Biochemist: The target is UPF0102 protein HUU48_11065 from Bacteroidota, possibly just one domain of it, and the binder is an 85-residue minibinder.

Target: MAKHNTLGLRGEILAQRFLMGKGYNILATNWRLQKFELDIVAEYMNELVVVEVKTRSTRHFGDAQLMVSEKKQQHLVNGAQAYIEAYQIELPCRFDIISIYPNENNRVEHFENAFGPQW

Starting binder: SEREEIEREVKKEVAEMLKAGKSPEEVIAYLAKVWPKISSKAAYRIHREIKAENAGNPEIRRKLRKLARLLFRLMVALWQERRAQ

This is the structural model for those sequences.
Amino acid sequence: MAKHNTLGLRGEILAQRFLMGKGYNILATNWRLQKFELDIVAEYMNELVVVEVKTRSTRHFGDAQLMVSEKKQQHLVNGAQAYIEAYQIELPCRFDIISIYPNENNRVEHFENAFGPQW
Amino acid sequence: SEREEIEREVKKEVAEMLKAGKSPEEVIAYLAKVWPKISSKAAYRIHREIKAENAGNPEIRRKLRKLARLLFRLMVALWQERRAQ
């Protein structure tokens, strides 16, 4: 339990640093409102970017959206809606996944636009 | 292109609706009717362009702020509908 929480917090910090290095503006970390939780909310190139951080032991092969269950995707989209309404965001919103691989020297993979509403 | 022409026509209509005093909800109803002829990316681009063209009009600016929230709600609704199919 404590080790899992420590790894998760370290992963979220690594993800934040990775995004900042790419020029993202971090707006919120571990954002909570009622039942909603968002790991990282950022702004980049006129987009609101909601980032789900995963700590993984092995690589995901295939569609990145399969890394997050349909139920979790819906929860994150609902959380993003709550964020947008709370802060009157006027930007389009995309959903990214960042995977951290502790067994590969904390390698970071960034899956842009991995899931969520768009057409 | 045909897509660019449709996007230009949608932008013109949204701008005219706002100048005519239409509510953000009425604009969203229109945008829902043109779906899927324009992408969500195009809808936000149109919003951004109209915002820039109306920087000096506080009433239109207020409506555009609400429109952005309603745009995301529309995207969520359409996304949920497709997933239920």

Where is the site?

Structural biologist: It spans the target's helical stretch from E70 to E85, a loop and strand from I89 to F95, and the tail from G116 to W119. Every structure and binding effect here is computed, so however plausible, none is a measurement. Each variant is compared with the reference, the best design so far.

Biochemist: Take binder mutations R69→W and M75→W. R69 lies against target E85, and M75 against target P117 and W119.

Structural biologist: The variant ranks about level, so the start remains the reference. W69 spreads over target Q81, I84 and E85, but W75 keeps only W119, and binder F72 loses target F95 and P117. Gains and losses may cancel.

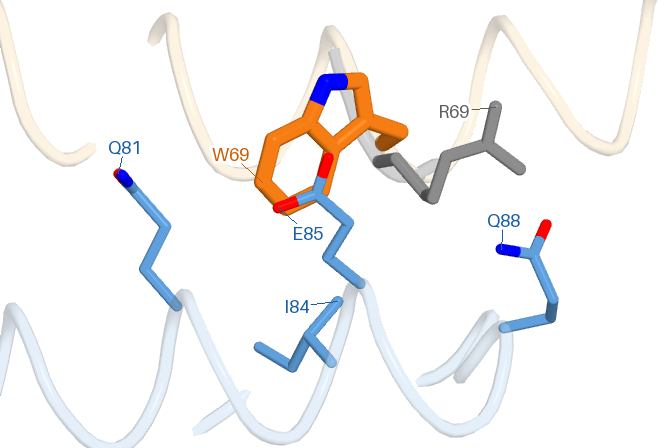
R69→W near target Q81, I84, E85 and Q88, with the old side chain gray, the new one orange and target residues blue. Throughout, dashed lines are the polar contacts of just the one model drawn; the discussion ignores those that don't recur across predictions.

Biochemist: What about S40→D, Y44→A, L64→I and R69→H? S40 hydrogen-bonds to the backbone of target W119, Y44 covers target L91 and P92, and L64 grazes target E90.

Structural biologist: Together they are expected to reduce affinity sharply. D40 loses the W119 bonds, A44 trades its partners for W119, I64 drifts free, and H69 only brushes target I84 and E85. Losing both polar anchoring and aromatic cover probably hurts.

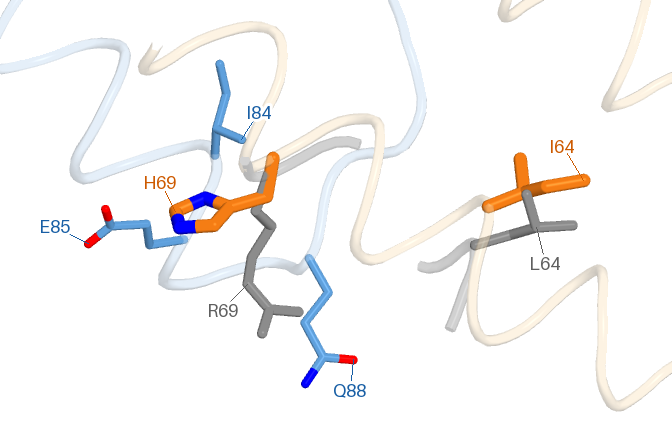
R69→H and L64→I, with target I84, E85 and Q88.

Biochemist: And S39→I, L64→H, R69→H and M75→F? S39 only skims target W119.

Structural biologist: This one ranks far lower. I39 and H64 make no lasting contact, H69 shifts to target I84 and Q88, and F75 hardly reaches P117. Binder I38 also loses its backbone bond to W119, so a looser hold on the tail may contribute.

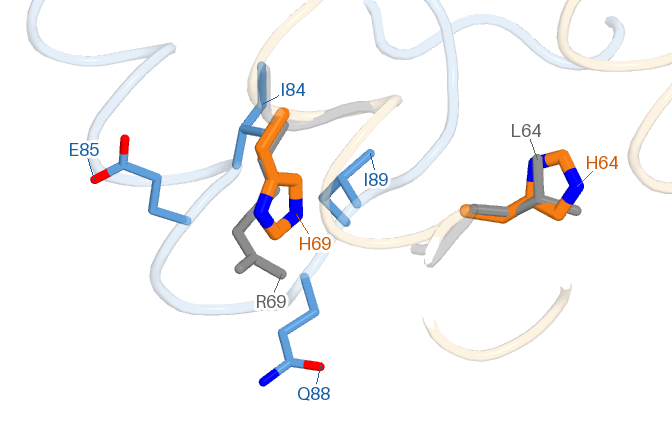
R69→H and L64→H beside target I84, E85, Q88 and I89.

Biochemist: How about R69→D with F72→Y? R69 meets target E85, while F72 nestles among target A80, Q81, I84, C93, F95 and P117.

Structural biologist: The pair is predicted to boost binding and becomes the reference. Y72 keeps A80, Q81, I84 and C93, and its hydroxyl bonds to the backbone of target V77. D69 puts a negative charge beside E85, normally unfavorable, so tyrosine is the likelier benefit, though neither mutation appears alone.

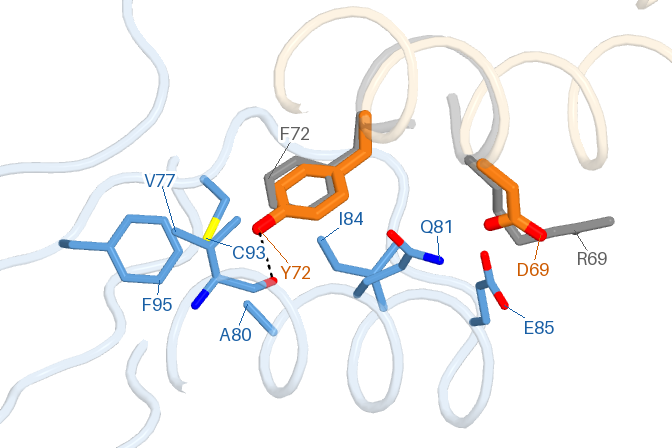
F72→Y and R69→D among target V77, A80, Q81, I84, E85, C93 and F95.

Biochemist: Suppose S40→T joins Y72→P, changing the serine bonded to target W119 and the tyrosine bonded to target V77.

Structural biologist: Much weaker binding is predicted, and the binder cannot be placed reliably. Proline removes the ring and may distort the helix, which could suffice whatever threonine does.

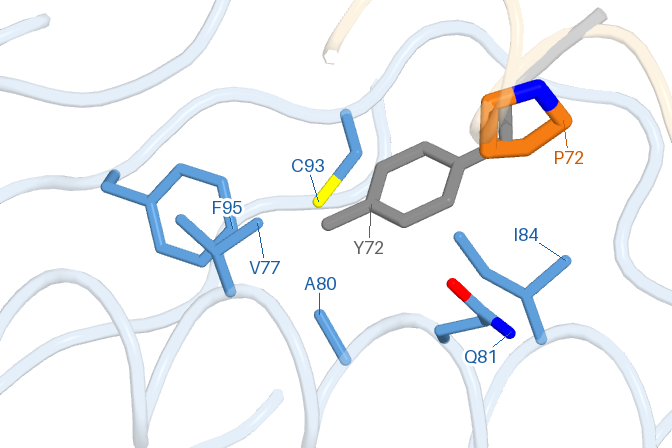
Y72→P overlaid on the reference pose, near target V77, A80, Q81, I84, C93 and F95.

Biochemist: What of W35→V, K41→I, Q80→H and R83→K? W35 rests against target W119, which K41 grazes. Q80 hydrogen-bonds to target Q74, and R83 to the backbone of target E70.

Structural biologist: They are predicted to diminish binding greatly, leaving no trustworthy pose. Valine offers less surface than tryptophan, and lysine fewer hydrogen-bond donors than arginine, but the cause is unresolved.

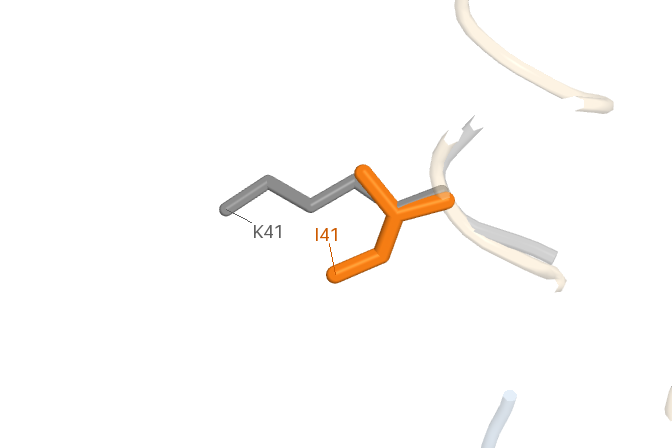
K41→I overlaid on the reference pose, with no target residue near enough to draw.

Biochemist: Consider R65→M and A68→H. R65 touches target Q88 and forms a salt bridge with target E90, which A68 also contacts.

Structural biologist: That variant falls far lower in rank, with its placement uncertain. Methionine cannot form the salt bridge, and histidine may fit poorly where alanine sits.

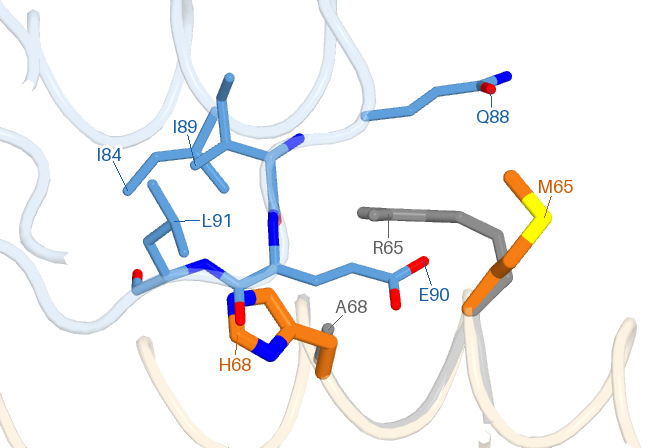
A68→H and R65→M overlaid on the reference pose, beside target I84, Q88, I89, E90 and L91.

Biochemist: Then P36→D, A68→P, D69→R and M75→E? P36 has no regular partner, while A68, D69 and M75 touch target E90, E85 and P117, respectively.

Structural biologist: These are expected to enhance affinity, and all carry forward into the new reference. D36 stays clear, P68 keeps E90, and restoring R69 removes the like-charge pairing with E85. E75 lies along target P117, Q118 and W119, while binder W35 and I38 gain backbone bonds to W119. Better charge matching and a firmer hold on the tail may both help.

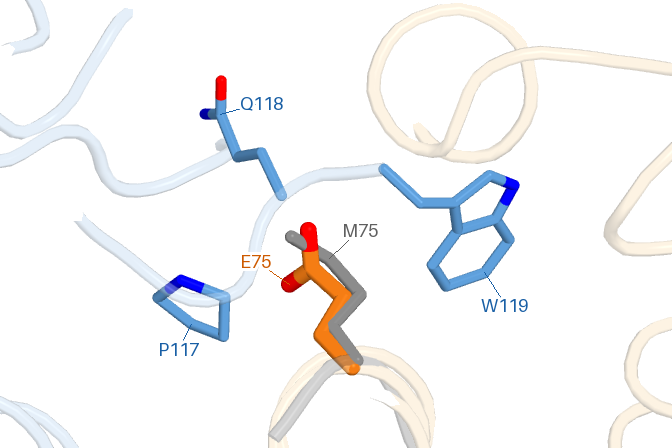
M75→E with target P117, Q118 and W119.

Biochemist: What follows from K51→Y and Q80→N? K51 makes a salt bridge with target E90, and Q80 leans on target Q74.

Structural biologist: The variant is predicted to bind more weakly. Y51 has no stable partner, and the shorter N80 scarcely reaches Q74. Charge and reach both plausibly matter here.

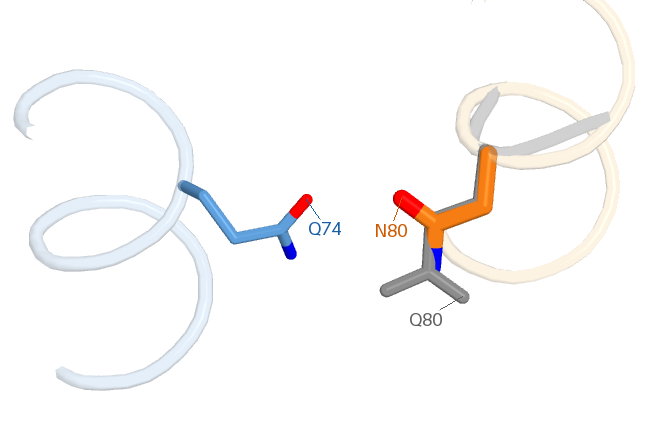
Q80→N beside target Q74.

Biochemist: And S40→E, R48→M, R69→H and L74→F? S40 and L74 now both contact target W119, R69 meets target E85, and R48 is unengaged.

Structural biologist: A large reduction in affinity is expected. M48 gains target E90 and H69 keeps E85, but E40 and F74 both disengage. Releasing W119 probably outweighs the gain.

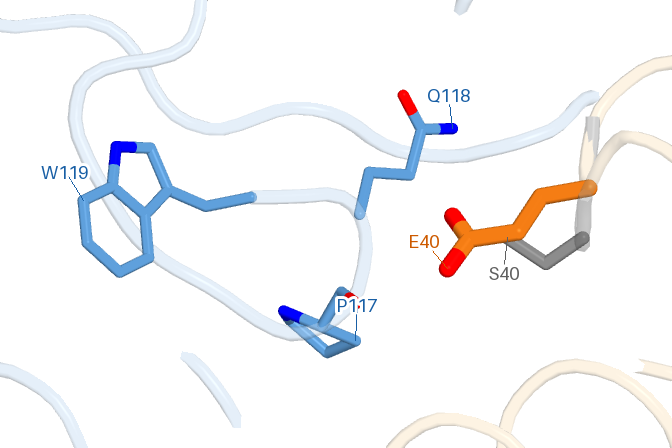
S40→E near target P117, Q118 and W119.

Biochemist: What if the set is S40→G, R69→Y, L74→F and E75→R, the glutamate being the one along target P117 to W119?

Structural biologist: It ranks lower. Y69 hydrogen-bonds to target Q81, and R75 to the backbones of target C93 and P117. Yet G40 only grazes W119, and binder F74, W35 and I38 lose their hold on it. New bonds elsewhere apparently cannot compensate.

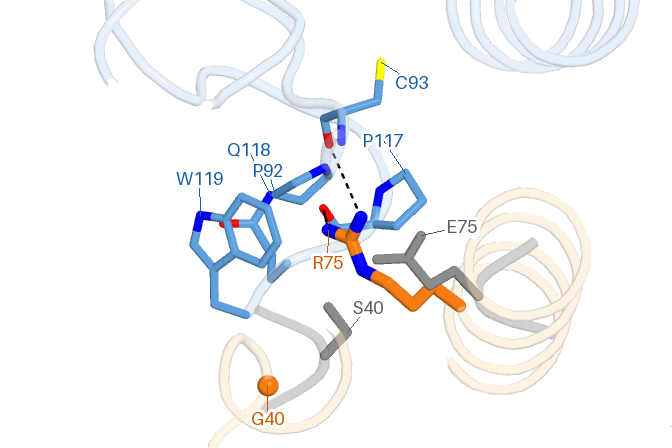
E75→R and S40→G, with target P92, C93, P117, Q118 and W119.

Biochemist: How do R73→H and E75→D fare? Binder R73 forms a salt bridge with target E85, and E75 lines the tail.

Structural biologist: They are predicted to diminish binding. H73 gives up the bridge and merely brushes target Q81. D75 keeps its charge but loses target Q118, suggesting that length counts too.

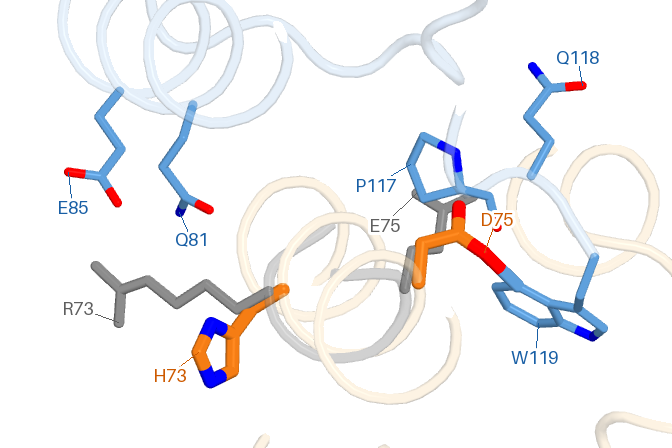
E75→D and R73→H near target Q81, E85, P117, Q118 and W119.

Biochemist: Take V76→E with R82→E. V76 sits against target V77 and P117, while R82 lightly touches the tail.

Structural biologist: Far weaker binding is predicted, with no dependable pose. A charge between valine and proline would likely be costly to bury, though the charge reversal at 82 may contribute.

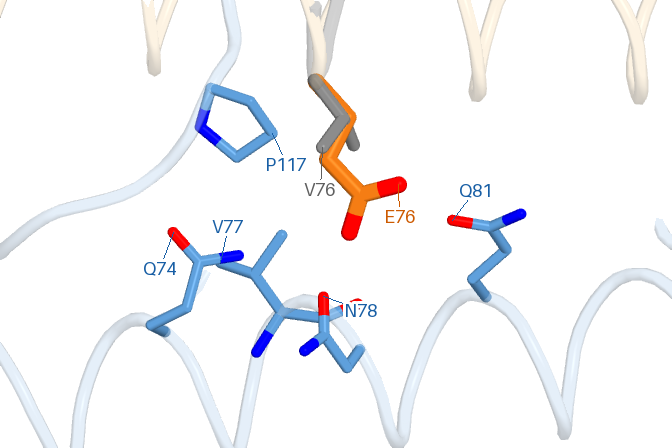
V76→E overlaid on the reference pose, among target Q74, V77, N78, Q81 and P117.

Biochemist: What about Y44→I and R65→H? Y44 covers target L91 and P92, and R65 now only skims target E90.

Structural biologist: The pair ranks much lower. H65 settles against E90, but I44 retains only P92. As with alanine earlier, a smaller side chain seems unable to span this nonpolar patch.

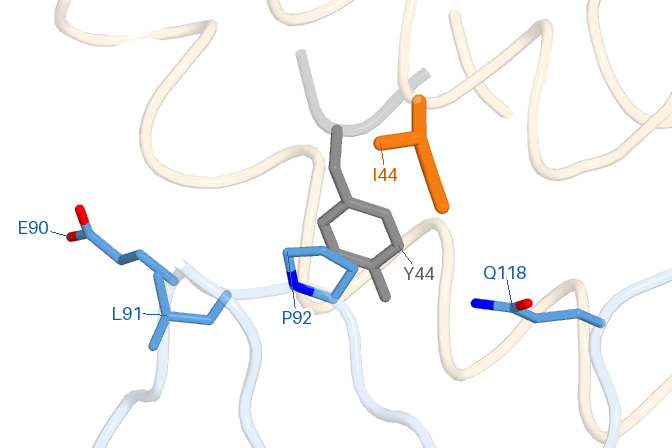
Y44→I with target E90, L91, P92 and Q118.

Biochemist: And P68→S with Y72→W? P68 abuts target E90, and Y72 occupies the pocket, bonded to the backbone of target V77.

Structural biologist: Affinity is expected to drop. S68 keeps E90, and W72 adds target F95 and a hydrogen bond to Q81, but lacks the V77 bond. Binder L74 and E75 lose contacts with the tail, so the larger ring may displace its neighbors.

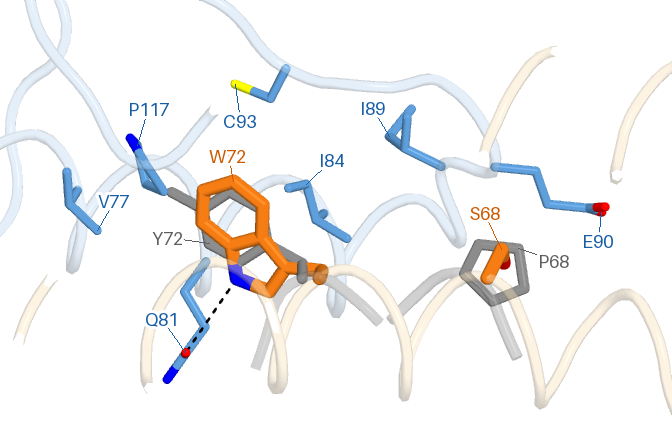
Y72→W and P68→S among target V77, Q81, I84, I89, E90, C93 and P117.

Biochemist: Suppose it is P68→R and R83→T, where P68 meets target E90 and R83 hydrogen-bonds to target E70 and Q73.

Structural biologist: That is predicted to diminish binding substantially. R68 bonds to the backbones of target I89, E90 and L91, but T83 reaches nothing and binder Y44 loses L91. The missing arginine anchor, or crowding at the loop, could explain it.

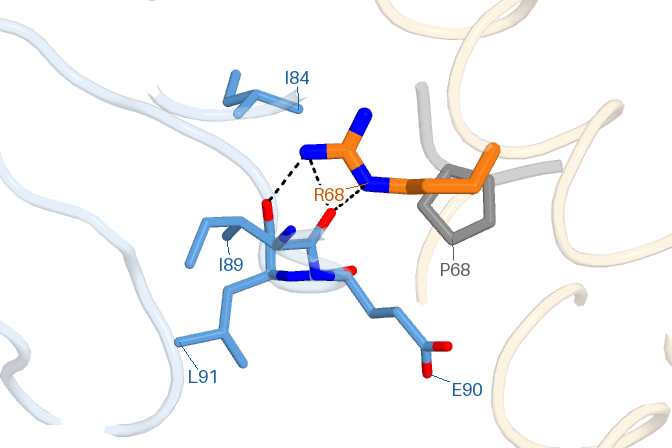
P68→R beside target I84, I89, E90 and L91.

Biochemist: What happens with Y72→K and E75→D, at the pocket and the tail?

Structural biologist: The variant ranks far lower, and its pose is unreliable. D75 also appears in an earlier, milder loss, so the likelier problem is lysine's charge among target A80, I84 and C93.

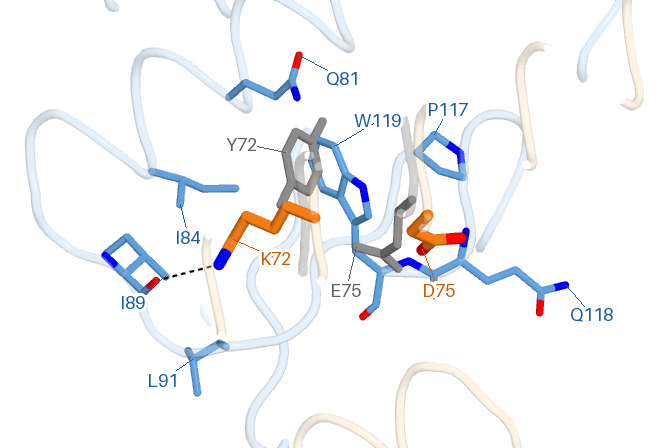
Y72→K and E75→D near target Q81, I84, I89, L91, P117, Q118 and W119.

Biochemist: And Y72→E with L74→E, replacing the pocket ring and the leucine against target W119?

Structural biologist: It is predicted to bind much more weakly, again without a credible pose. Both mutations bring charge to largely nonpolar surfaces, probably at the cost of shedding water.

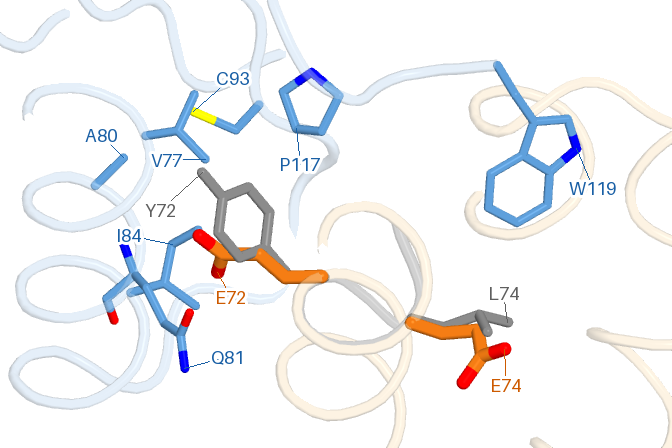
Y72→E and L74→E overlaid on the reference pose, with target V77, A80, Q81, I84, C93, P117 and W119.

Biochemist: How about R48→Y and V76→A? R48 has no consistent contact, and V76 meets target V77 and P117.

Structural biologist: They are expected to reduce affinity greatly. Y48 bonds to the backbone of target E90, but A76 only grazes its neighbors, and binder K41, L74 and E75 lose tail contacts. Alanine probably leaves a gap.

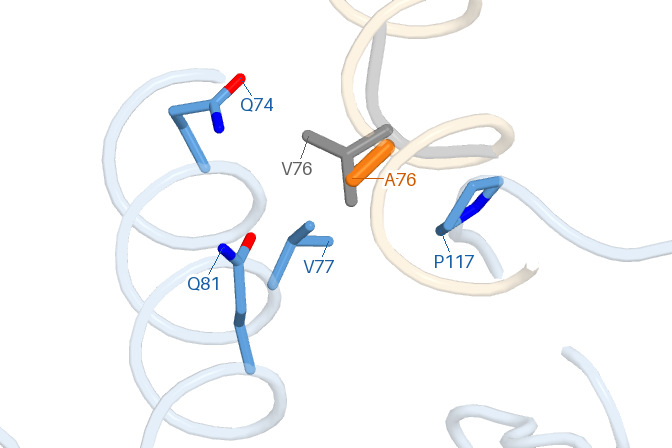
V76→A near target Q74, V77, Q81 and P117.

Biochemist: Which design comes out best?

Structural biologist: The one carrying P36→D, A68→P, F72→Y and M75→E. It ranks far higher than the start, and its interface is predicted with confidence.

Final binder: SEREEIEREVKKEVAEMLKAGKSPEEVIAYLAKVWDKISSKAAYRIHREIKAENAGNPEIRRKLRKLPRLLYRLEVALWQERRAQ

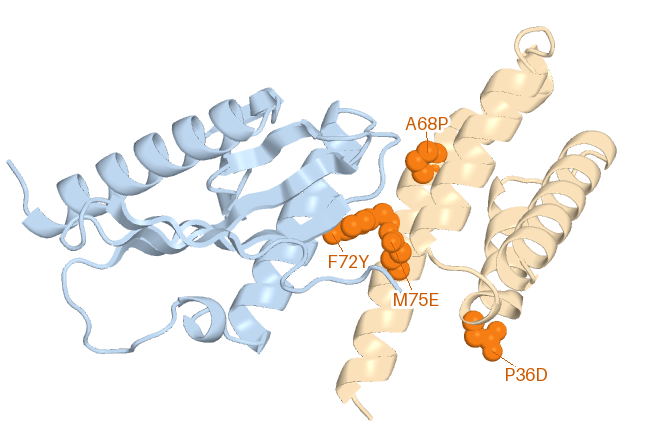
The whole final complex, target pale blue and binder pale orange, with side chains that differ from the start as orange spheres.

Biochemist: So what does this target want from a binder?

Structural biologist: The predictions favor tyrosine at binder position 72, filling the pocket and bonding to target V77, with nonpolar V76 beside it. They favor enclosing target W119 with W35, L74 and L78, securing it by hydrogen bonds from S40 and the backbones of W35 and I38, and laying E75 along the tail. Aromatic Y44 covers target L91 and P92, and compact P68 fits against E90. Binder W79, never varied, spans the target's helix and tail.

At the rim, they favor long, positive side chains: K51 for target E90, R73 for E85 and R83 for E70. Position 69 seems more tolerant. They disfavor charge at 72, 74 or 76, smaller residues at 44 or 76, replacing S40, and gaining contacts at the expense of W119. Since the mutations all come in groups, each preference remains an inference.